Researcher: The target is the macrolide ABC transporter ATP-binding protein from Brachybacterium: MTAASTRRERASTTSGSAPVIDLHGVRVSYGHDPALRGIDLQIAAGEQVAVMGPSGCGKSTLLHVLAGVLDADEGTRQVLGEELGALREKDRAQLRLARMGMIFQFGDLIGELTLAENLSLPLQLLGGRPARIRAEVEAMLERLGLGEVAGRRAAQVSGGQAQRAAVGRALIHQPALLLADEPTGALDTVAADTVMDALMETVTEQGTTLVVVTHDNRVAAHLDRLVSMRDGELVS

The starting nanobody, numbered sequentially along its chain, is: QVQLQESGGGLVQAGGSLRLSCAASGSTLDPSNTTWYRQAPGKQREWVATMAFIDTAVYASSVEGRFTLSRDNAKNTVYLQMNSLKPEDTAVYYCNLQTRKGMYWGQGTQVTVSS

Structure prediction before any mutation:
Amino acid sequence: MTAASTRRERASTTSGSAPVIDLHGVRVSYGHDPALRGIDLQIAAGEQVAVMGPSGCGKSTLLHVLAGVLDADEGTRQVLGEELGALREKDRAQLRLARMGMIFQFGDLIGELTLAENLSLPLQLLGGRPARIRAEVEAMLERLGLGEVAGRRAAQVSGGQAQRAAVGRALIHQPALLLADEPTGALDTVAADTVMDALMETVTEQGTTLVVVTHDNRVAAHLDRLVSMRDGELVS
Amino acid sequence: QVQLQESGGGLVQAGGSLRLSCAASGSTLDPSNTTWYRQAPGKQREWVATMAFIDTAVYASSVEGRFTLSRDNAKNTVYLQMNSLKPEDTAVYYCNLQTRKGMYWGQGTQVTVSS
Repeated sequence: MTAASTRRERASTTSGSAPVIDLHGVRVSYGHDPALRGIDLQIAAGEQVAVMGPSGCGKSTLLHVLAGVLDADEGTRQVLGEELGALREKDRAQLRLARMGMIFQFGDLIGELTLAENLSLPLQLLGGRPARIRAEVEAMLERLGLGEVAGRRAAQVSGGQAQRAAVGRALIHQPALLLADEPTGALDTVAADTVMDALMETVTEQGTTLVVVTHDNRVAAHLDRLVSMRDGELVS
Repeated sequence: QVQLQESGGGLVQAGGSLRLSCAASGSTLDPSNTTWYRQAPGKQREWVATMAFIDTAVYASSVEGRFTLSRDNAKNTVYLQMNSLKPEDTAVYYCNLQTRKGMYWGQGTQVTVSS
């Protein structure tokens, strides 16, 4: 980039067009078994992207790399303006807490806590005031249709209720990026539709960048962009 | 399959410290919650602490301020640092790993706190 042109173009690009996700040549192996075989992927702010493929194709590995939980063997991972490979573990953990939401098929909620307590966690860890946290959690639970079960332990509610609560916890702190791994894969069709409706309504309202990995075309149909994956590679 | 290896239990005097480890092996790197439970003789299993996937640690009120969870991603291990131990902390401590593919338990490690 030339000095003058570079400053103008760099400033213009930085002011609002930088991708939220920018992967180049990302590779991951478990021992000698490759899981990701050179992933190139760019996702703009506010995009809602489905990554589709058969079981075992590397979808969950891709999400772990994006979350900074799993290191890449090769390539670069710019996520939310940070090169994840260059961050210390505590800085990656803070990025996940402050800037990301995550939804998984199992193990999202702490079963011994109530739904309200589960939703409170991100705001508490970010140093929110108790009265404000209580108000925001109550409002989110009401939006999710969970007001009457807010005081129930997560282990004692239906799978659909638990998963709607997981949506709420992932979004209560208004993250810039939401990563969802088969968010409705354990649910019957009706419960899955309810969860997806709640997820998409909240994500759209907040302007959150969304990445969903799924094998289900019904889930993918909710999203703006489809990316196919096979044997650790993206297939346009 | 995922296998859990617990270690670090033993006998310690009141006021002492122990560090328990829960090391996961196998081919899974799925997001997971790691939970410690304990069971004293004649009592029901009690929740102690959970390390959630997003590095959120949550503690039962009986141990808050004394116990600390940490995670070492390179070793796929979660640690429970137990300080200021009391005789009522005496129990078998169990590690539980909840993943997308299922729930896994370790065999337990005995912690005994003498006065």

All structures and outcomes here come from computation, not from experiment.

The first design combines P31T in CDR1 with V58F in CDR2. How does it fare?

Modeller: Binder P31 rests against target H64 and F104, and V58 against target I110 and L121. The design underperforms the starting sequence in silico by a wide margin, with no reliable placement on the target. Phenylalanine may crowd valine's hydrophobic site, or losing proline may loosen CDR1.

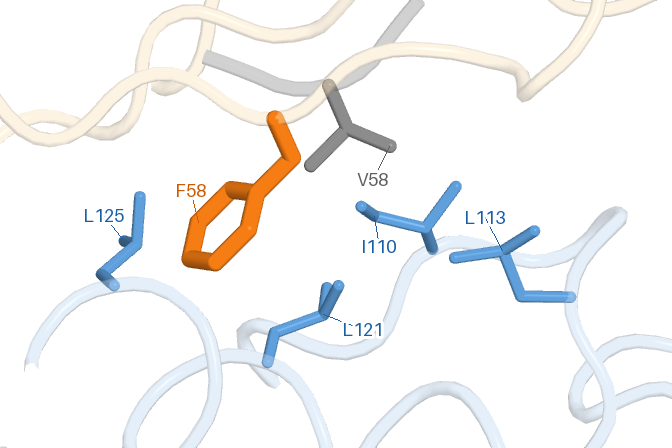
Close-up of V58F with target I110, L113, L121 and L125, showing the old side chain in gray, the new one in orange and target residues in blue. Only one of the repeated predictions is pictured each time, with dashes for its possible hydrogen bonds; the text follows the consensus of the predictions, so the two can differ.

Researcher: What about L29F alone?

Modeller: This CDR1 leucine touches target Y30, and its backbone hydrogen-bonds to target H64. The design performs much like the parent sequence, which stays. The ring moves to target V69 and L70 while binder T28 picks up Y30, apparently an even trade.

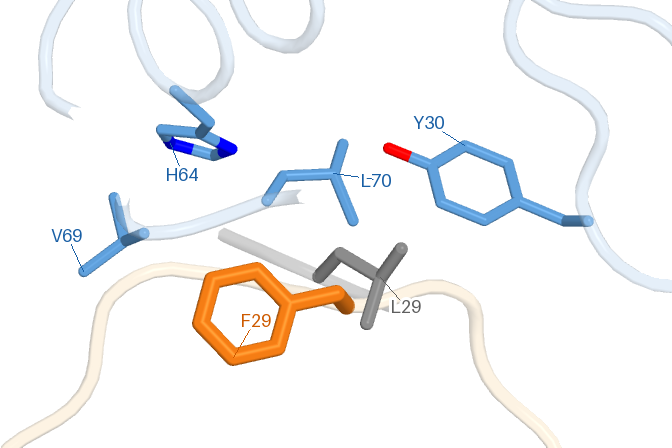
Close-up of L29F with target Y30, H64, V69 and L70.

Researcher: And L29N with V58F?

Modeller: These replace the leucine at target Y30 and H64 and the valine at target I110 and L121. The pair underperforms in silico, and its docking is uncertain. Both designs containing V58F lose, which casts suspicion on the larger ring without isolating it.

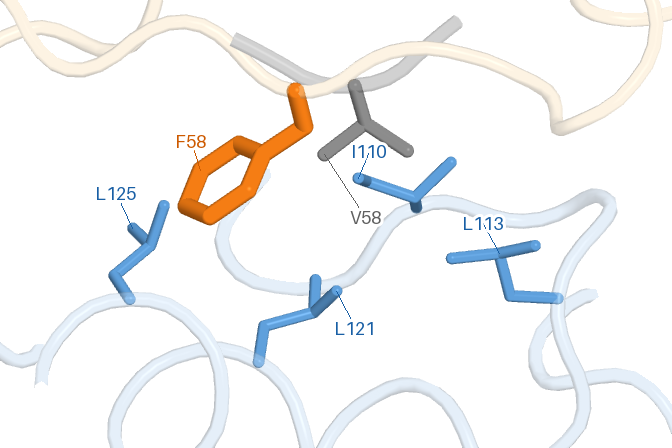
Close-up of V58F with target I110, L113, L121 and L125.

Researcher: What happens with L29S and D55S?

Modeller: L29 lies against target Y30 and H64. D55, in CDR2, forms a salt bridge with target R96 but sits near the negative target E89. The result is level with the parent sequence, so neither change is kept. S29 preserves leucine's contacts, and S55 hydrogen-bonds to E89 and R96. Relief from repulsion may offset the lost salt bridge.

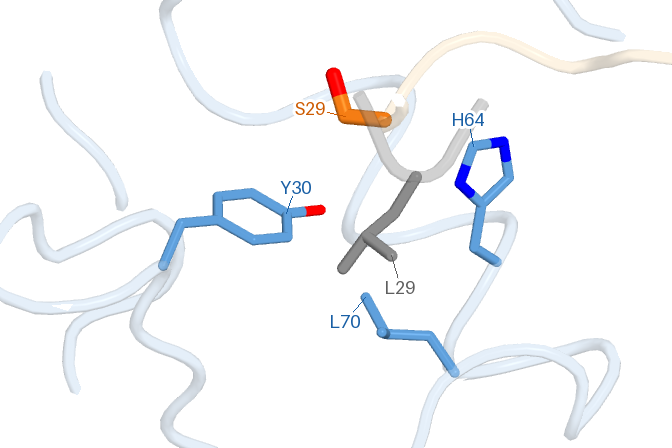
Close-up of L29S with target Y30, H64 and L70.

Researcher: Does I54V make a difference?

Modeller: I54, in CDR2, leans on target M102. Shortening it leaves performance essentially unchanged, and the parent sequence stands. Valine still reaches M102, so the extra carbon seems dispensable.

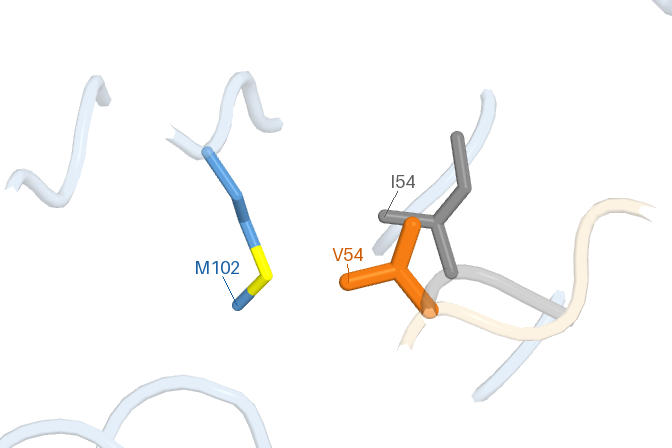
Close-up of I54V with target M102.

Researcher: How about S32T in CDR1 with A52L in CDR2?

Modeller: Neither original residue contacts the target consistently. This design outperforms in silico and becomes the parent sequence. T32 meets target F104, and L52 grazes target I110 and R169. Binder N33 also shifts its hydrogen bond from the backbone of target G107 to that of D108. Added nonpolar surface probably fills unused space, though either change could be responsible.

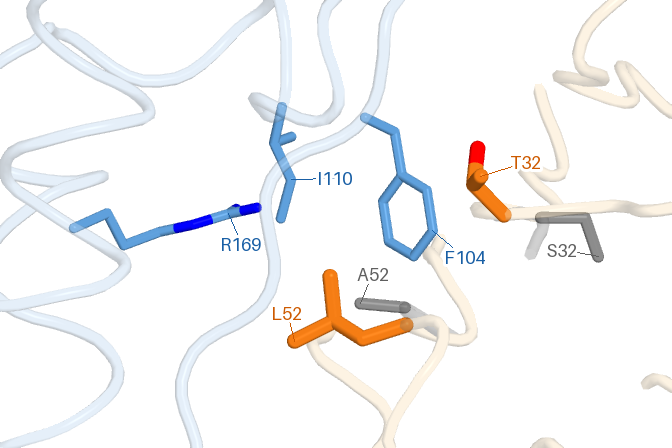
Close-up of A52L and S32T with target F104, I110 and R169.

Researcher: What do D30S, N33I and T99S do together?

Modeller: In CDR1, D30 touches target H64 and N33 bonds to the target D108 backbone. T99, in CDR3, brushes target F106. The combination heavily underperforms in silico and yields no dependable complex. Isoleucine's side chain cannot make asparagine's hydrogen bond, a plausible but unisolated cause.

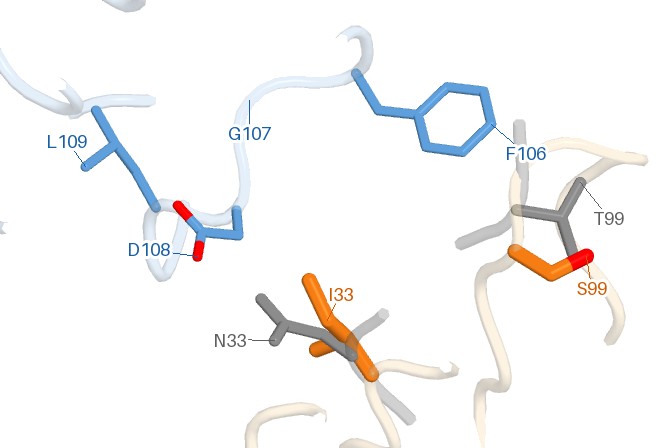
Close-up of N33I and T99S with target F106, G107, D108 and L109.

Researcher: And T99S paired with I54A?

Modeller: In the parent sequence, I54 now lies against target R96, while T99 skims target F106. The design outperforms in silico, so both changes carry forward. A54 touches target V69 and R96, and S99 remains marginal at F106. A smaller residue at 54 may let CDR2 settle more comfortably, but serine could also contribute.

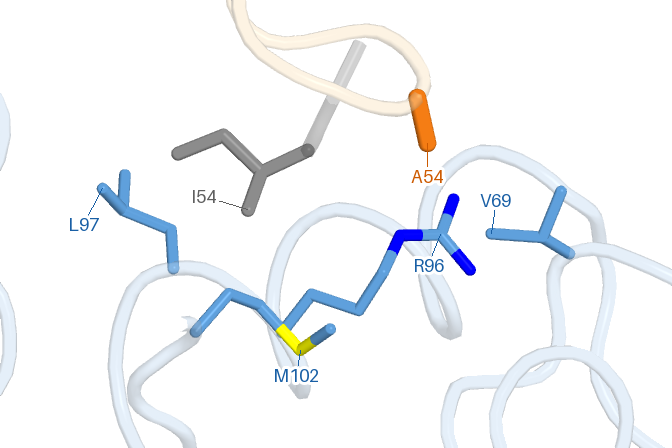
Close-up of I54A with target V69, R96, L97 and M102.

Researcher: What comes of D30L, L52Y and R100K?

Modeller: D30 lightly touches target S60 and H64, L52 sits on target I110, and R100 in CDR3 pairs with target D181. In silico this underperforms, and the changes are dropped. L30 grazes target V69 and L70. Y52 leaves I110 for target L125 and R169, hydrogen-bonding to the latter. K100 keeps the salt bridge and bonds to target S60, but binder F53 loses target H64. The lost packing may outweigh the new bonds.

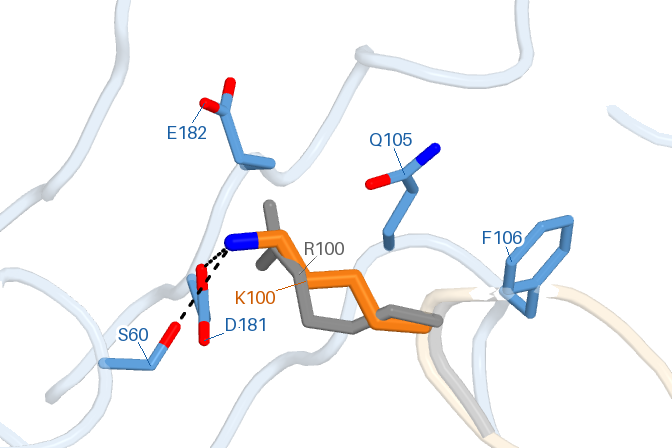
Close-up of R100K with target S60, Q105, F106, D181 and E182.

Researcher: What about F53I by itself?

Modeller: This CDR2 ring nestles among target H64, A67, V69, M102 and F104. The design underperforms the parent sequence in silico and is set aside. Isoleucine retains only V69 and F104, suggesting that a short, branched side chain cannot span this largely hydrophobic pocket.

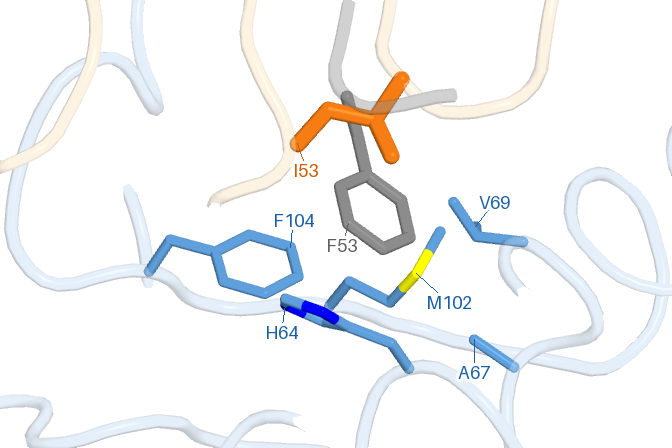
Close-up of F53I with target H64, A67, V69, M102 and F104.

Researcher: How does D55G fare?

Modeller: D55 touches target A93 and pairs with target R96, still close to the like charge of target E89. Glycine outperforms it in silico and joins the parent sequence. G55 hardly contacts R96, but the backbone of binder A54 now hydrogen-bonds to it, although binder R71 also comes near that positive charge. Since serine gave no gain in an earlier design, glycine's backbone freedom may matter beyond removing the acid.

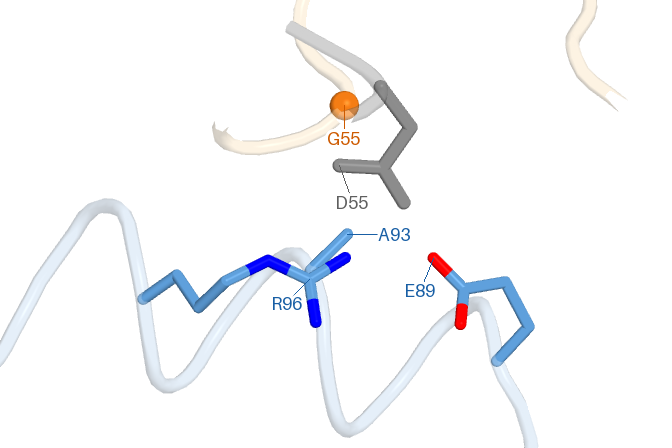
Close-up of D55G with target E89, A93 and R96.

Researcher: And N33H with F53M?

Modeller: N33 bonds to the target D108 backbone, and F53 fills the pocket between target H64 and F104. The design roughly ties with the parent sequence, which is retained. H33 bonds to and rests against D108. M53 keeps F104 and turns toward target F106 and D108, bonding to D108 through its own backbone. New contacts along this target loop may compensate for the vacated pocket.

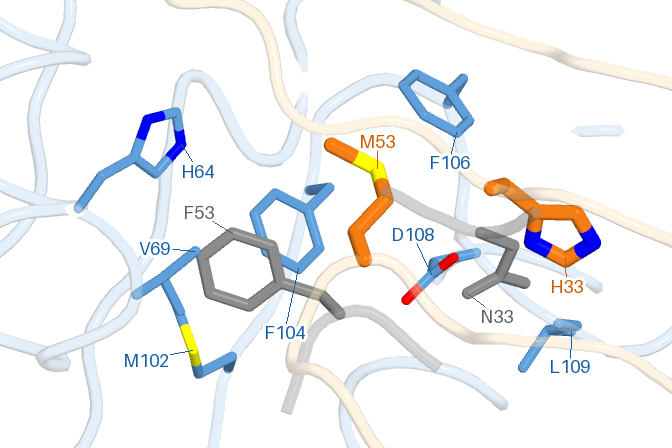
Close-up of F53M and N33H with target H64, V69, M102, F104, F106, D108 and L109.

Researcher: What is the result of L29N, F53Y and Q98P?

Modeller: L29 has no stable contact by now, F53 occupies its pocket, and Q98 in CDR3 just reaches target F106. The design underperforms sharply in silico and is not kept. N29 touches target Y30 and makes a backbone bond to target H64. Y53 keeps the pocket and also bonds to H64, P98 skims target F106 and G107, and binder L52 loses target I110. These contacts hardly explain so large a drop, though proline might distort CDR3.

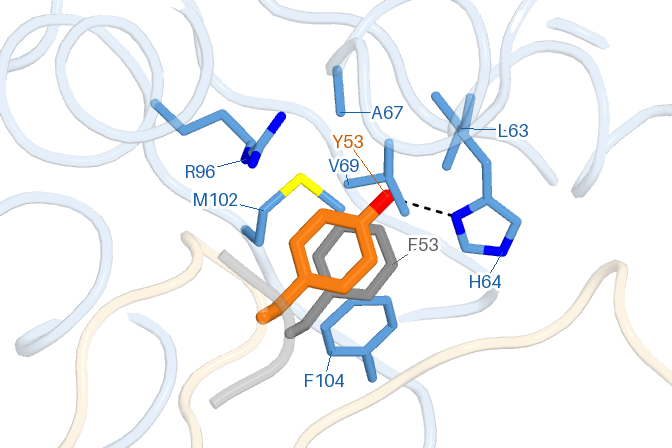
Close-up of F53Y with target L63, H64, A67, V69, R96, M102 and F104.

Researcher: What about F53Y with D30S and K101R?

Modeller: D30 rests on target H64, F53 sits in the adjoining pocket, and K101 in CDR3 has no regular partner. This combination outperforms in silico and becomes the parent sequence. S30 and Y53 both hydrogen-bond to H64, the ring keeps its packing, and binder T28 gains target Y30. R101 stays uninvolved. Hydroxyl groups plausibly suit the histidine, though no change is isolated. The earlier losses with D30S and F53Y therefore probably reflect their companions or context.

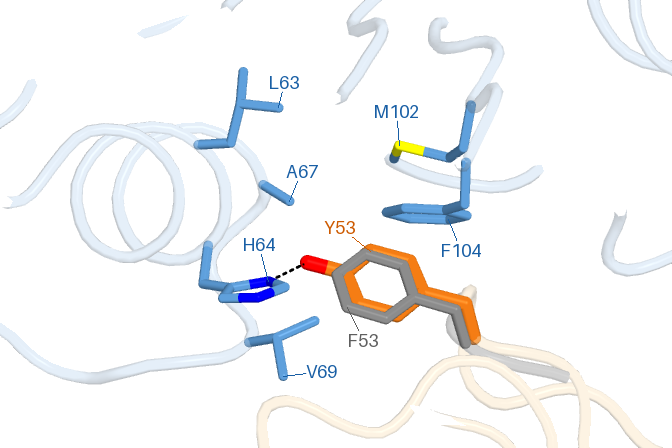
Close-up of F53Y with target L63, H64, A67, V69, M102 and F104.

Researcher: And T32S with A54I?

Modeller: T32 contacts target F104, and the A54 backbone bonds to target R96. Restoring the starting residues makes the design underperform badly in silico, so the parent sequence stays. S32 loses F104. I54 keeps the backbone bond and presses against target R96, L97 and M102, while binder S30 loses target H64 and T28 loses target Y30. Extra bulk at 54, the missing methyl at 32, or both may unseat CDR1.

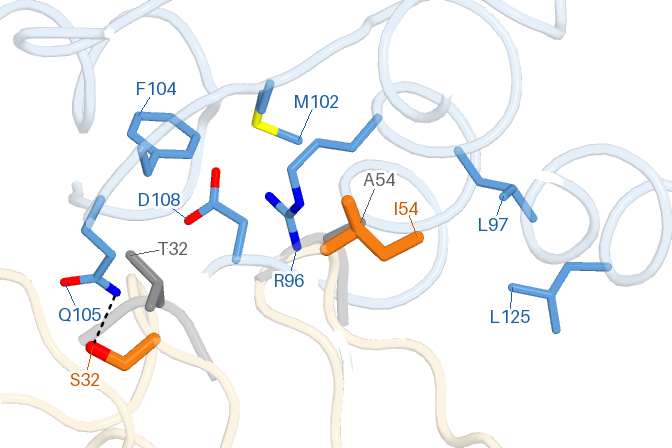
Close-up of A54I and T32S with target R96, L97, M102, F104, Q105, D108 and L125.

Researcher: Which design is best overall?

Modeller: The one carrying D30S, S32T, A52L, F53Y, I54A, D55G, T99S and K101R. It far outperforms the start in silico, with a confidently predicted interface: QVQLQESGGGLVQAGGSLRLSCAASGSTLSPTNTTWYRQAPGKQREWVATMLYAGTAVYASSVEGRFTLSRDNAKNTVYLQMNSLKPEDTAVYYCNLQSRRGMYWGQGTQVTVSS

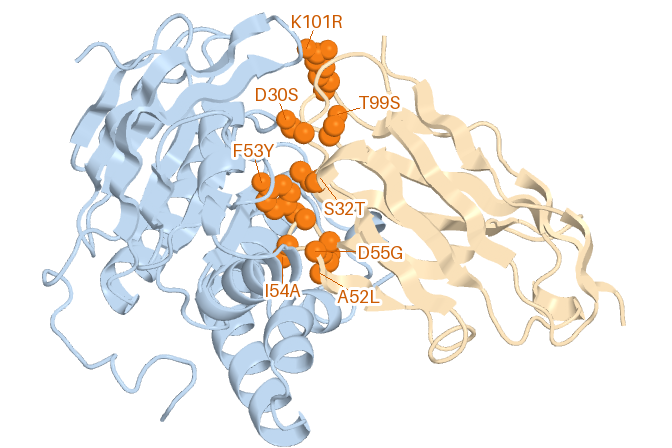
The whole final complex, with the target in pale blue, the binder in pale orange and side chains that differ from the start as orange spheres.

Researcher: What does this target want from a binder?

Modeller: The predictions favor an aromatic residue at binder position 53, spanning target H64, A67, V69, M102 and F104, with Y53 and S30 offering hydroxyls to H64. They favor T32 against target F104, a hydrogen-bonding side chain at 33 for target D108, and small residues at 54 and 55 beside target R96.

Binder W47, T50, L52 and V58 cover the hydrophobic patch around target I110. Binder Y37 bonds to target E112, and R100 supplies positive charge to target D181 and E182, although these pairings are not tested in isolation.

The predictions argue against isoleucine at 53 and aspartate at 55. More tentatively, because the changes come in combinations, they disfavor large rings at 52 or 58, isoleucine at 33 or 54, and proline at 98.